The target was a bacterial putative 3-methyladenine DNA glycosylase.

Target sequence: MRTIGRTFFERPTVDVARGLLGKILVHGRCSGTIVETEAYLGLADGAAHASRGITERTRVIFGPPGHAYVYLIYGMHECLNLVAEPDGVPGCVLIRALEPLSGVGEMHNRRPGARLDKNLCSGPGKLTRAMGITRAQNGVDITRGDLVVRDPLCNARIEIEVTPRIGIRHCADWPLRFLIKGNPCVSVSRAAR

Starting minibinder sequence: MEQKFSDEFLDSMEDLIQLMEDYSPPTEDEIKIMEKVLARGPKDIDQFFEFLVEYLEENGLDFENYPFLKALYKHYKKNR

Folding the sequences together gives this model.
């Protein structure tokens, strides 16, 4: 499997968000297929952290693409974002769910409440806990090292479903959530209840 | 010092929050209230809501002003 380089991430945010579906997120011995993403566009996107401009928190979004942006939400969940767009152009992609691939035993050790493999990474806070991703990874270069994205050995045909993003008030009807249609590891929603 | 929560608690909260976010996402004030309640160190979802009710009462705050938190609590009560 080949590690995805910086040029993949230099593309428009939506193209990165769609293109990440089916790629493999790797952290150490753990890996999973990316099955759900959300695009957060730059200054025009009121739901994006970057819409407030450069702060200590958002500086990474305005920097080089192919870096992790990890933050704590609601005081309880780490969310992993991958920075997109050329250096100086803000855009990032939230990773919302993975299909577990390797290190599944370690994921279960980190997530004793998950009864099934499909429940290990089926949400943005679930996947970071399973993968051992914390704010310690904030700002790291994901084109090399222990936290990377790789191409799969075989490109399975995937069908992408597009919906509005979850949990935002601004630009709430923009179709910026992307998921692999029919994948059981996609995060829980009202429709699934 | 960061709070350490059990996986079962975080799992339950993530699922419940995501369900309610589809309907009505939290305001900044509601997020701050949740953070204050979490700082009390609830051990599970039952204790989280116990602390939430206590926090609102202690501060003279009305659930009616916090639609996301109200919906969260209502759903929690329904599914007990």
């Amino acid at each position: 499997m080949r590690t995805i380089g910086r040029t993949f991430f230099e593309r428009p945010t939506v193209d990165v968000a769609r293109g990440l579906l089916g790629k493999i997120l790797v952290h150490g011995r753990c890996s999973g297929t990316i099955v759900e993403t959300e695009a957060y566009l730059g200054l025009a996107d009121g739901a994006a952290h970057a819409s407030r401009g450069i702060t200590e928190r958002t500086r990474v979004i305005f920097g080089p693409p192919g870096h992790a942006y990890v933050y704590l939400i609601y005081g309880m969940h780490e969310c992993l974002n991958l920075v997109a767009e050329p250096d100086g152009v803000p855009g990032c992609v939230l990773i919302r769910a993975l299909e577990p691939l390797s290190g599944v035993g370690e994921m279960h050790n980190r997530r004793p409440g998950a009864r099934l493999d499909k429940n290990l990474c089926s949400g943005p806070g679930k996947l970071t806990r399973a993968m051992g991703i914390t704010r310690a990874q904030n700002g790291v270069d994901i084109t090399r090292g222990d936290l990377v994205v790789r191409d799969p050995l075989c490109n399975a045909r995937i069908e992408i479903e597009v919906t509005p993003r979850i949990g935002i008030r601004h630009c709430a009807d923009w179709p910026l959530r992307f998921l692999i249609k029919g994948n059981p590891c996609v995060s829980v929603s009202r429709a699934a209840r | 010092m960061e709070q350490k929560f059990s996986d079962e608690f975080l799992d339950s909260m993530e699922d419940l929050i995501q369900l309610m976010e589809d309907y009505s996402p939290p305001t900044e004030d509601e997020i701050k209230i949740m953070e204050k309640v979490l700082a009390r160190g609830p051990k599970d979802i039952d204790q989280f809501f116990e602390f939430l009710v206590e926090y609102l009462e202690e501060n003279g705050l009305d659930f009616e002003n916090y639609p996301f938190l109200k919906a969260l609590y209502k759903h929690y009560k329904k599914n007990r």

All structures and binding outcomes were predicted in silico rather than measured.

## Mutant 1: L38S

Binder L38, in helix 2, rested against target G75 and M76. Relative to the starting design, L38S was predicted to be highly beneficial for binding, and it became the reference. S38 kept the G75 contact, gave up M76 and formed a hydrogen bond to the backbone of target Y74. Among other shifts, binder F5 settled onto M76 and binder T27 onto target R169. A small polar residue probably suited the exposed backbone of this target loop better than leucine, whose side chain cannot form hydrogen bonds.

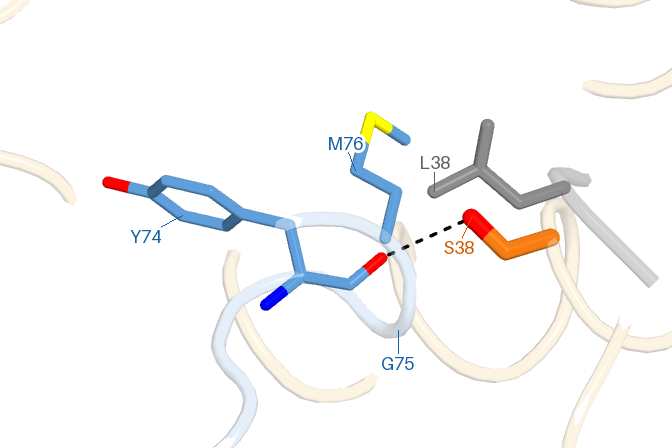
L38S with target Y74, G75 and M76, showing the old side chain in gray, the new one in orange and target residues in blue. These views use one predicted model apiece and draw its polar contacts as dashes; some don't hold up in repeat predictions, and the text doesn't count them.

## Mutant 2: L10S

In helix 1, binder L10 touched target M76 and R129, and its backbone formed a hydrogen bond with target H77. Predicted affinity for L10S was severely compromised, and the reference was retained. Of these partners, S10 kept only R129. Serine was presumably too short and polar to replace the hydrophobic packing of leucine against M76.

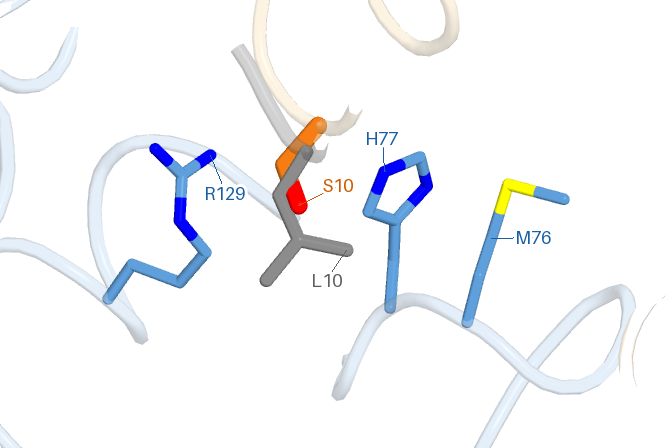
L10S with target M76, H77 and R129.

## Mutant 3: D11W

Binder D11, also in helix 1, formed salt bridges with target R111 and R129 and lay against target G113, hydrogen bonding to its backbone. In the modelled complex, D11W bound far less favorably than the reference and was not kept. The mutant could not be placed reliably on the target, so its contacts were unknown. Loss of the negative charge between two arginines was the likely cause.

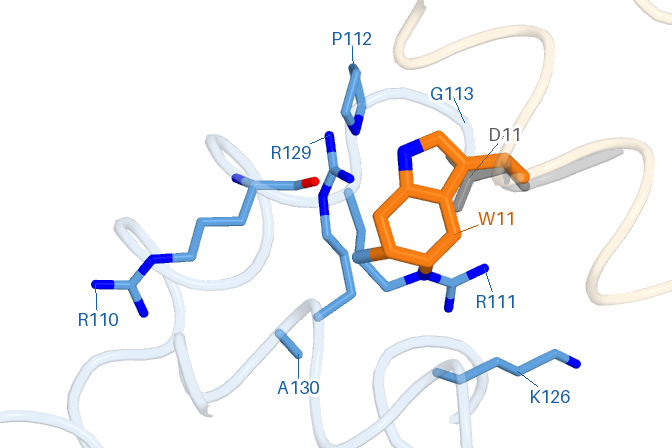
D11W with nearby target residues, including R111, G113 and R129.

## Mutant 4: F48V

F48, in binder helix 3, packed against target M76. The prediction for F48V was a major impairment, and the substitution was dropped. No dependable binding geometry emerged. A smaller side chain in place of the aromatic ring may have left M76 less well covered or disturbed the packing of the binder's own helices.

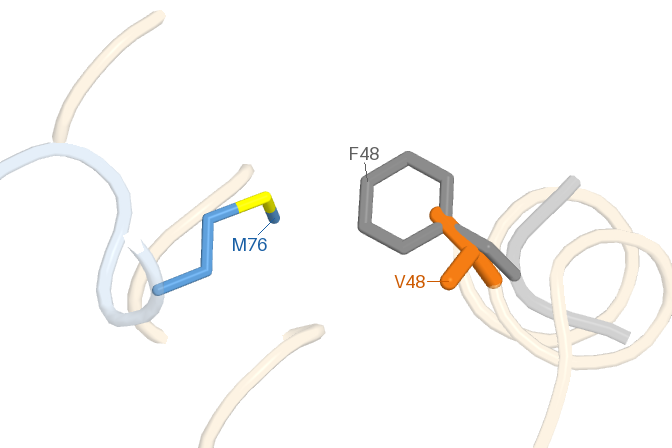
F48V, superimposed on the reference pose, with target M76.

## Mutant 5: P26I

Binder P26 sat in the loop between helices 1 and 2, against target Y74. P26I was predicted to weaken binding greatly, leaving the reference unchanged. I26 still touched Y74. Farther away, binder D11 and Q18 lost hydrogen bonds to the target backbone, while binder D7 gained interactions with target R111 and G113. These mixed changes did not readily explain the result, although the rigidity of proline may have helped to shape the loop.

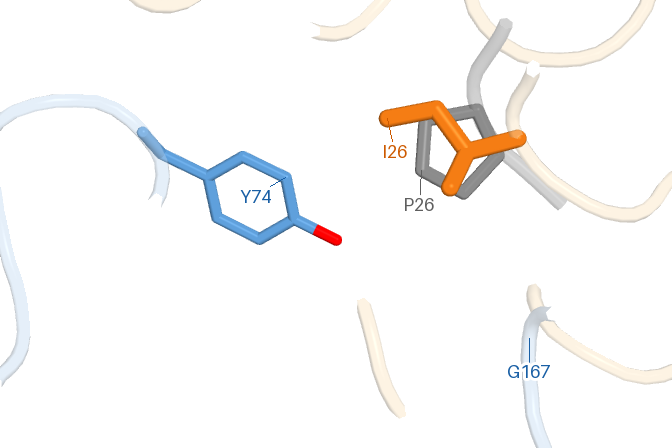
P26I with target Y74 and G167.

## Mutant 6: D11Y

Tyrosine replaced the binder aspartate that bridged target R111 and R129 and bonded to the G113 backbone. The computed outcome for D11Y was strongly negative for binding, and the reference stood. Y11 made no persistent contact with the target. Aromatic rings can stack on arginine, but here the ring apparently offered no substitute for charge pairing.

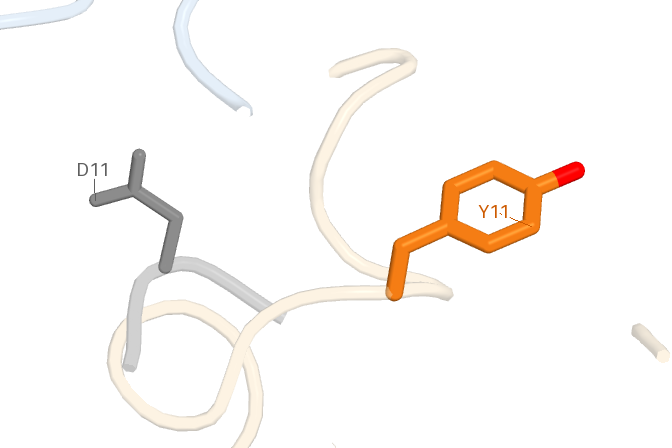
D11Y, with the reference binder superimposed on the mutant pose and no target residue within drawing range.

## Mutant 7: L10V

L10V shortened the binder side chain that lay against target M76 and R129 while keeping it hydrophobic. It was predicted to be detrimental relative to the reference and was not adopted. V10 touched target H77 and R129, but both the M76 contact and the backbone hydrogen bond to H77 were absent. The penalty was smaller than with serine, suggesting that hydrophobic character helped but that the reach of leucine was also needed.

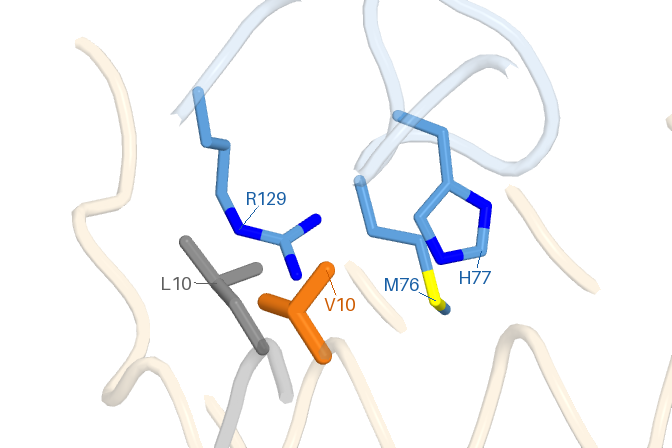
L10V with target M76, H77 and R129.

## Mutant 8: D11N

D11N exchanged the binder carboxylate paired with target R111 and R129 for a neutral amide of nearly the same size. Expected affinity fell sharply, and the aspartate was retained. The position of the mutant on the target was uncertain. Because asparagine preserves shape and can still form hydrogen bonds, the result pointed to charge as the important property.

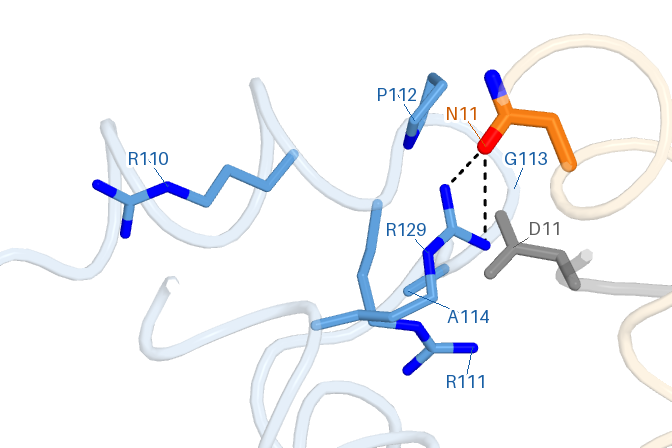
D11N with target residues R110 to A114 and R129.

## Mutant 9: D11G

D11G removed the binder side chain that engaged target R111, G113 and R129. In the computed complex, this mutant bound much less favorably than the reference and was set aside. Again, no trustworthy arrangement was obtained. Loss of the salt bridges was the simplest explanation for all four substitutions at this position, and glycine may also have destabilized helix 1.

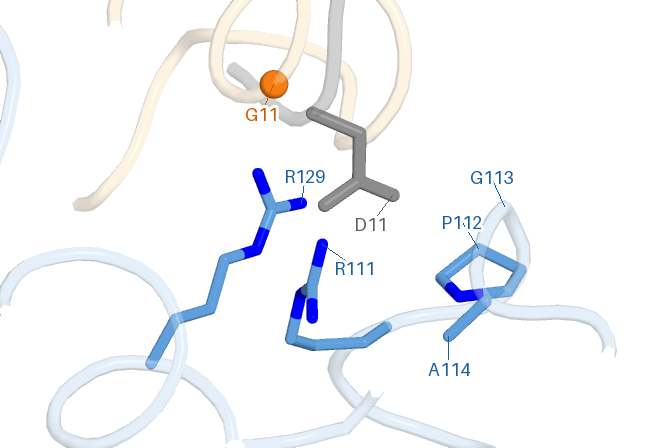
D11G with target residues R111 to A114 and R129.

## Mutant 10: Y23N/F48L

Binder Y23, in helix 1, had no lasting target contact, whereas F48, in helix 3, touched target M76. Y23N/F48L was modelled as a severe impairment, and neither substitution was carried forward. The complex was too uncertain to assign contacts, and the two effects could not be separated. The result was consistent with the need for phenylalanine suggested by F48V, but a structural role for Y23 remained possible.

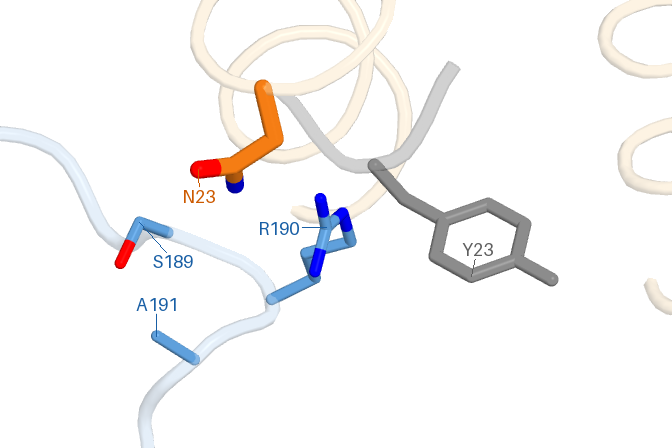
Y23N, superimposed on the reference pose, with target S189, R190 and A191.

## Mutant 11: Q18S/D22Q

In binder helix 1, Q18 formed a hydrogen bond to the backbone of target S122, and D22 grazed target I166 and S189. Q18S/D22Q was predicted to strengthen binding, and both substitutions joined L38S in the new reference.

S18 had no consistent target partner, and Q22 only brushed target V188 and R190. Elsewhere, binder D7 gained packing and a salt bridge with target R111, and binder E2 came close to the like-charged target E78. Binder D11 lost its hydrogen bond to target G113, and binder E14 and L19 lost contact with target H77 and R190, respectively. The local contacts did not explain the gain, which may have reflected a small repositioning of helix 1 and could not be assigned to either substitution alone.

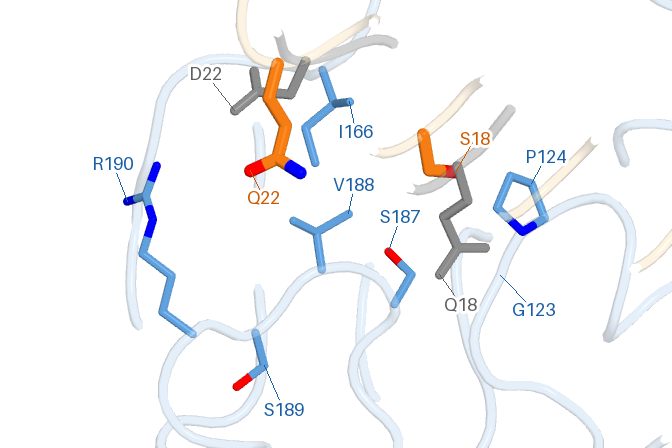
Q18S/D22Q with nearby target residues, including P124, I166, V188, S189 and R190.

## Mutant 12: E35Y

Binder E35, in helix 2, lay against target Y74. Compared with the updated reference, the computed effect of E35Y on binding was negative, and it was not kept. Y35 touched target I73, Y74 and G75 and formed a hydrogen bond to the backbone of target L72. These added contacts did not account for the decline. One possibility was that glutamate contributed longer-range attraction to this arginine-rich site.

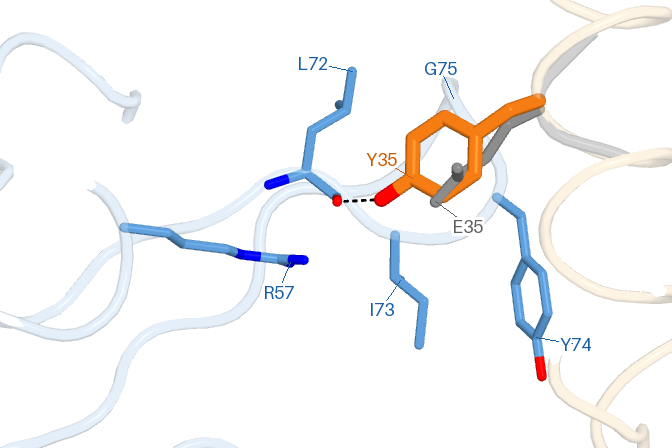
E35Y with target R57 and residues L72 to G75.

## Mutant 13: E21P

Binder E21, late in helix 1, formed a hydrogen bond with target Y74 and touched target G167. E21P was expected to be detrimental to binding, so the reference stayed as it was. P21 lost both interactions and made only glancing contact with target A191 and A192. The missing hydrogen bond and the tendency of proline to distort helices were both plausible causes.

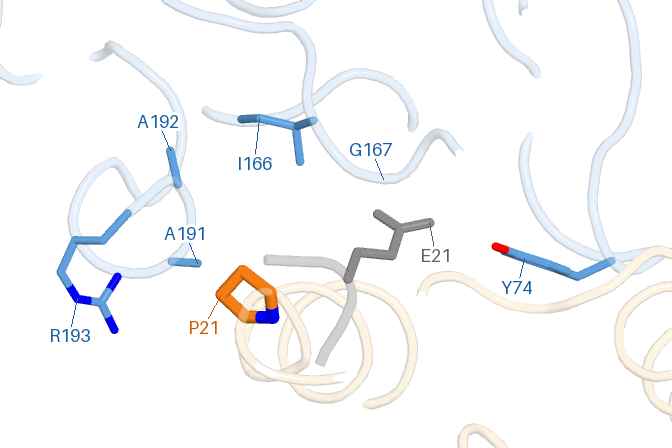
E21P with nearby target residues, including Y74, G167, A191 and A192.

## Mutant 14: M13I

Binder M13, in helix 1, was one of several hydrophobic residues surrounding target M76. Modelled affinity for M13I was heavily compromised, and methionine was retained. I13 made only marginal contact with M76, and binder D7 lost its packing and salt bridge with target R111. The shorter, β-branched isoleucine probably could not fit around M76 as flexible methionine did.

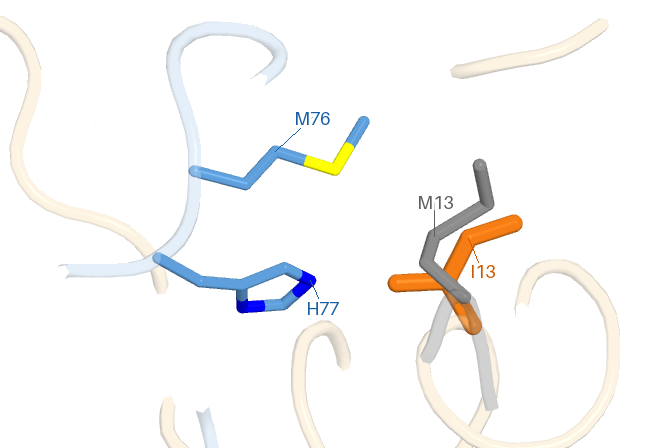
M13I with target M76 and H77.

## Mutant 15: E2L

Binder E2, in the N-terminal loop, formed a salt bridge with target R135 but also lay near the negative charge of target E78. In the predicted complex, E2L bound far less favorably than the reference and was not adopted. L2 found no stable partner, and binder D7 lost its packing on target R111 and its hydrogen bond to the target G113 backbone. Attraction to R135 apparently outweighed repulsion from E78 and may have helped to hold the start of helix 1 in place.

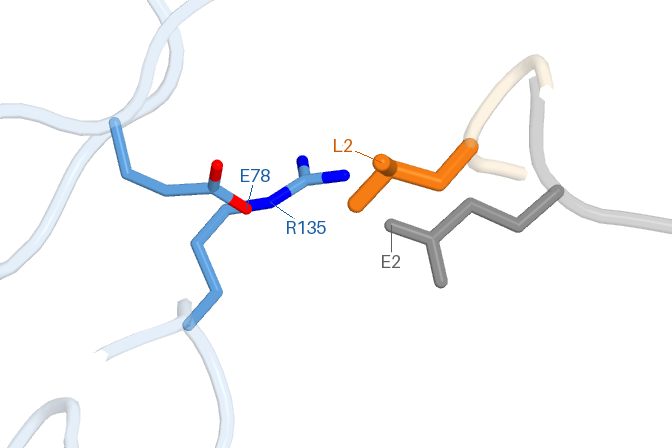
E2L with target E78 and R135.

## Final design and target preferences

The best design was mutant 11, carrying L38S/Q18S/D22Q. It was predicted to bind far better than the starting design, and its interface was modelled with confidence.

Final sequence: MEQKFSDEFLDSMEDLISLMEQYSPPTEDEIKIMEKVSARGPKDIDQFFEFLVEYLEENGLDFENYPFLKALYKHYKKNR

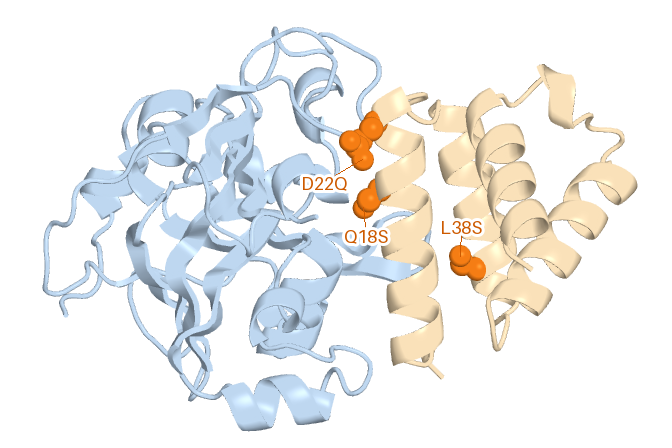
The whole final complex, with the target in pale blue, the binder in pale orange and the side chains introduced by L38S/Q18S/D22Q as orange spheres.

The predictions favored acidic binder residues opposite the target's basic side chains. Aspartate at position 11, paired with target R111 and R129, tolerated none of the neutral replacements tested, and glutamate was preferred to leucine at position 2, opposite target R135. Binder D7, E14, D15 and E28 extended the pairing across target R111, R129, K126 and R52, although these positions were not varied.

Around target M76, the models favored a closely fitted hydrophobic cluster of binder L10, M13 and F48, accompanied by the untested F5 and F9. Hydrophobicity alone appeared insufficient, since shorter, β-branched replacements lowered predicted binding at all three tested positions.

At the target's Y74–G75 loop, the preferred binder residues were a small hydrogen-bonding serine at 38, proline at 26 and glutamates at 21 and 35. Serine at 18 and glutamine at 22 were favored as a pair despite making little direct contact. Overall, the predictions argued against neutralizing the salt bridges, shortening the side chains around M76, placing proline at 21 or removing it from 26, and adding aromatic bulk at 35, where more contact did not mean better modelled binding.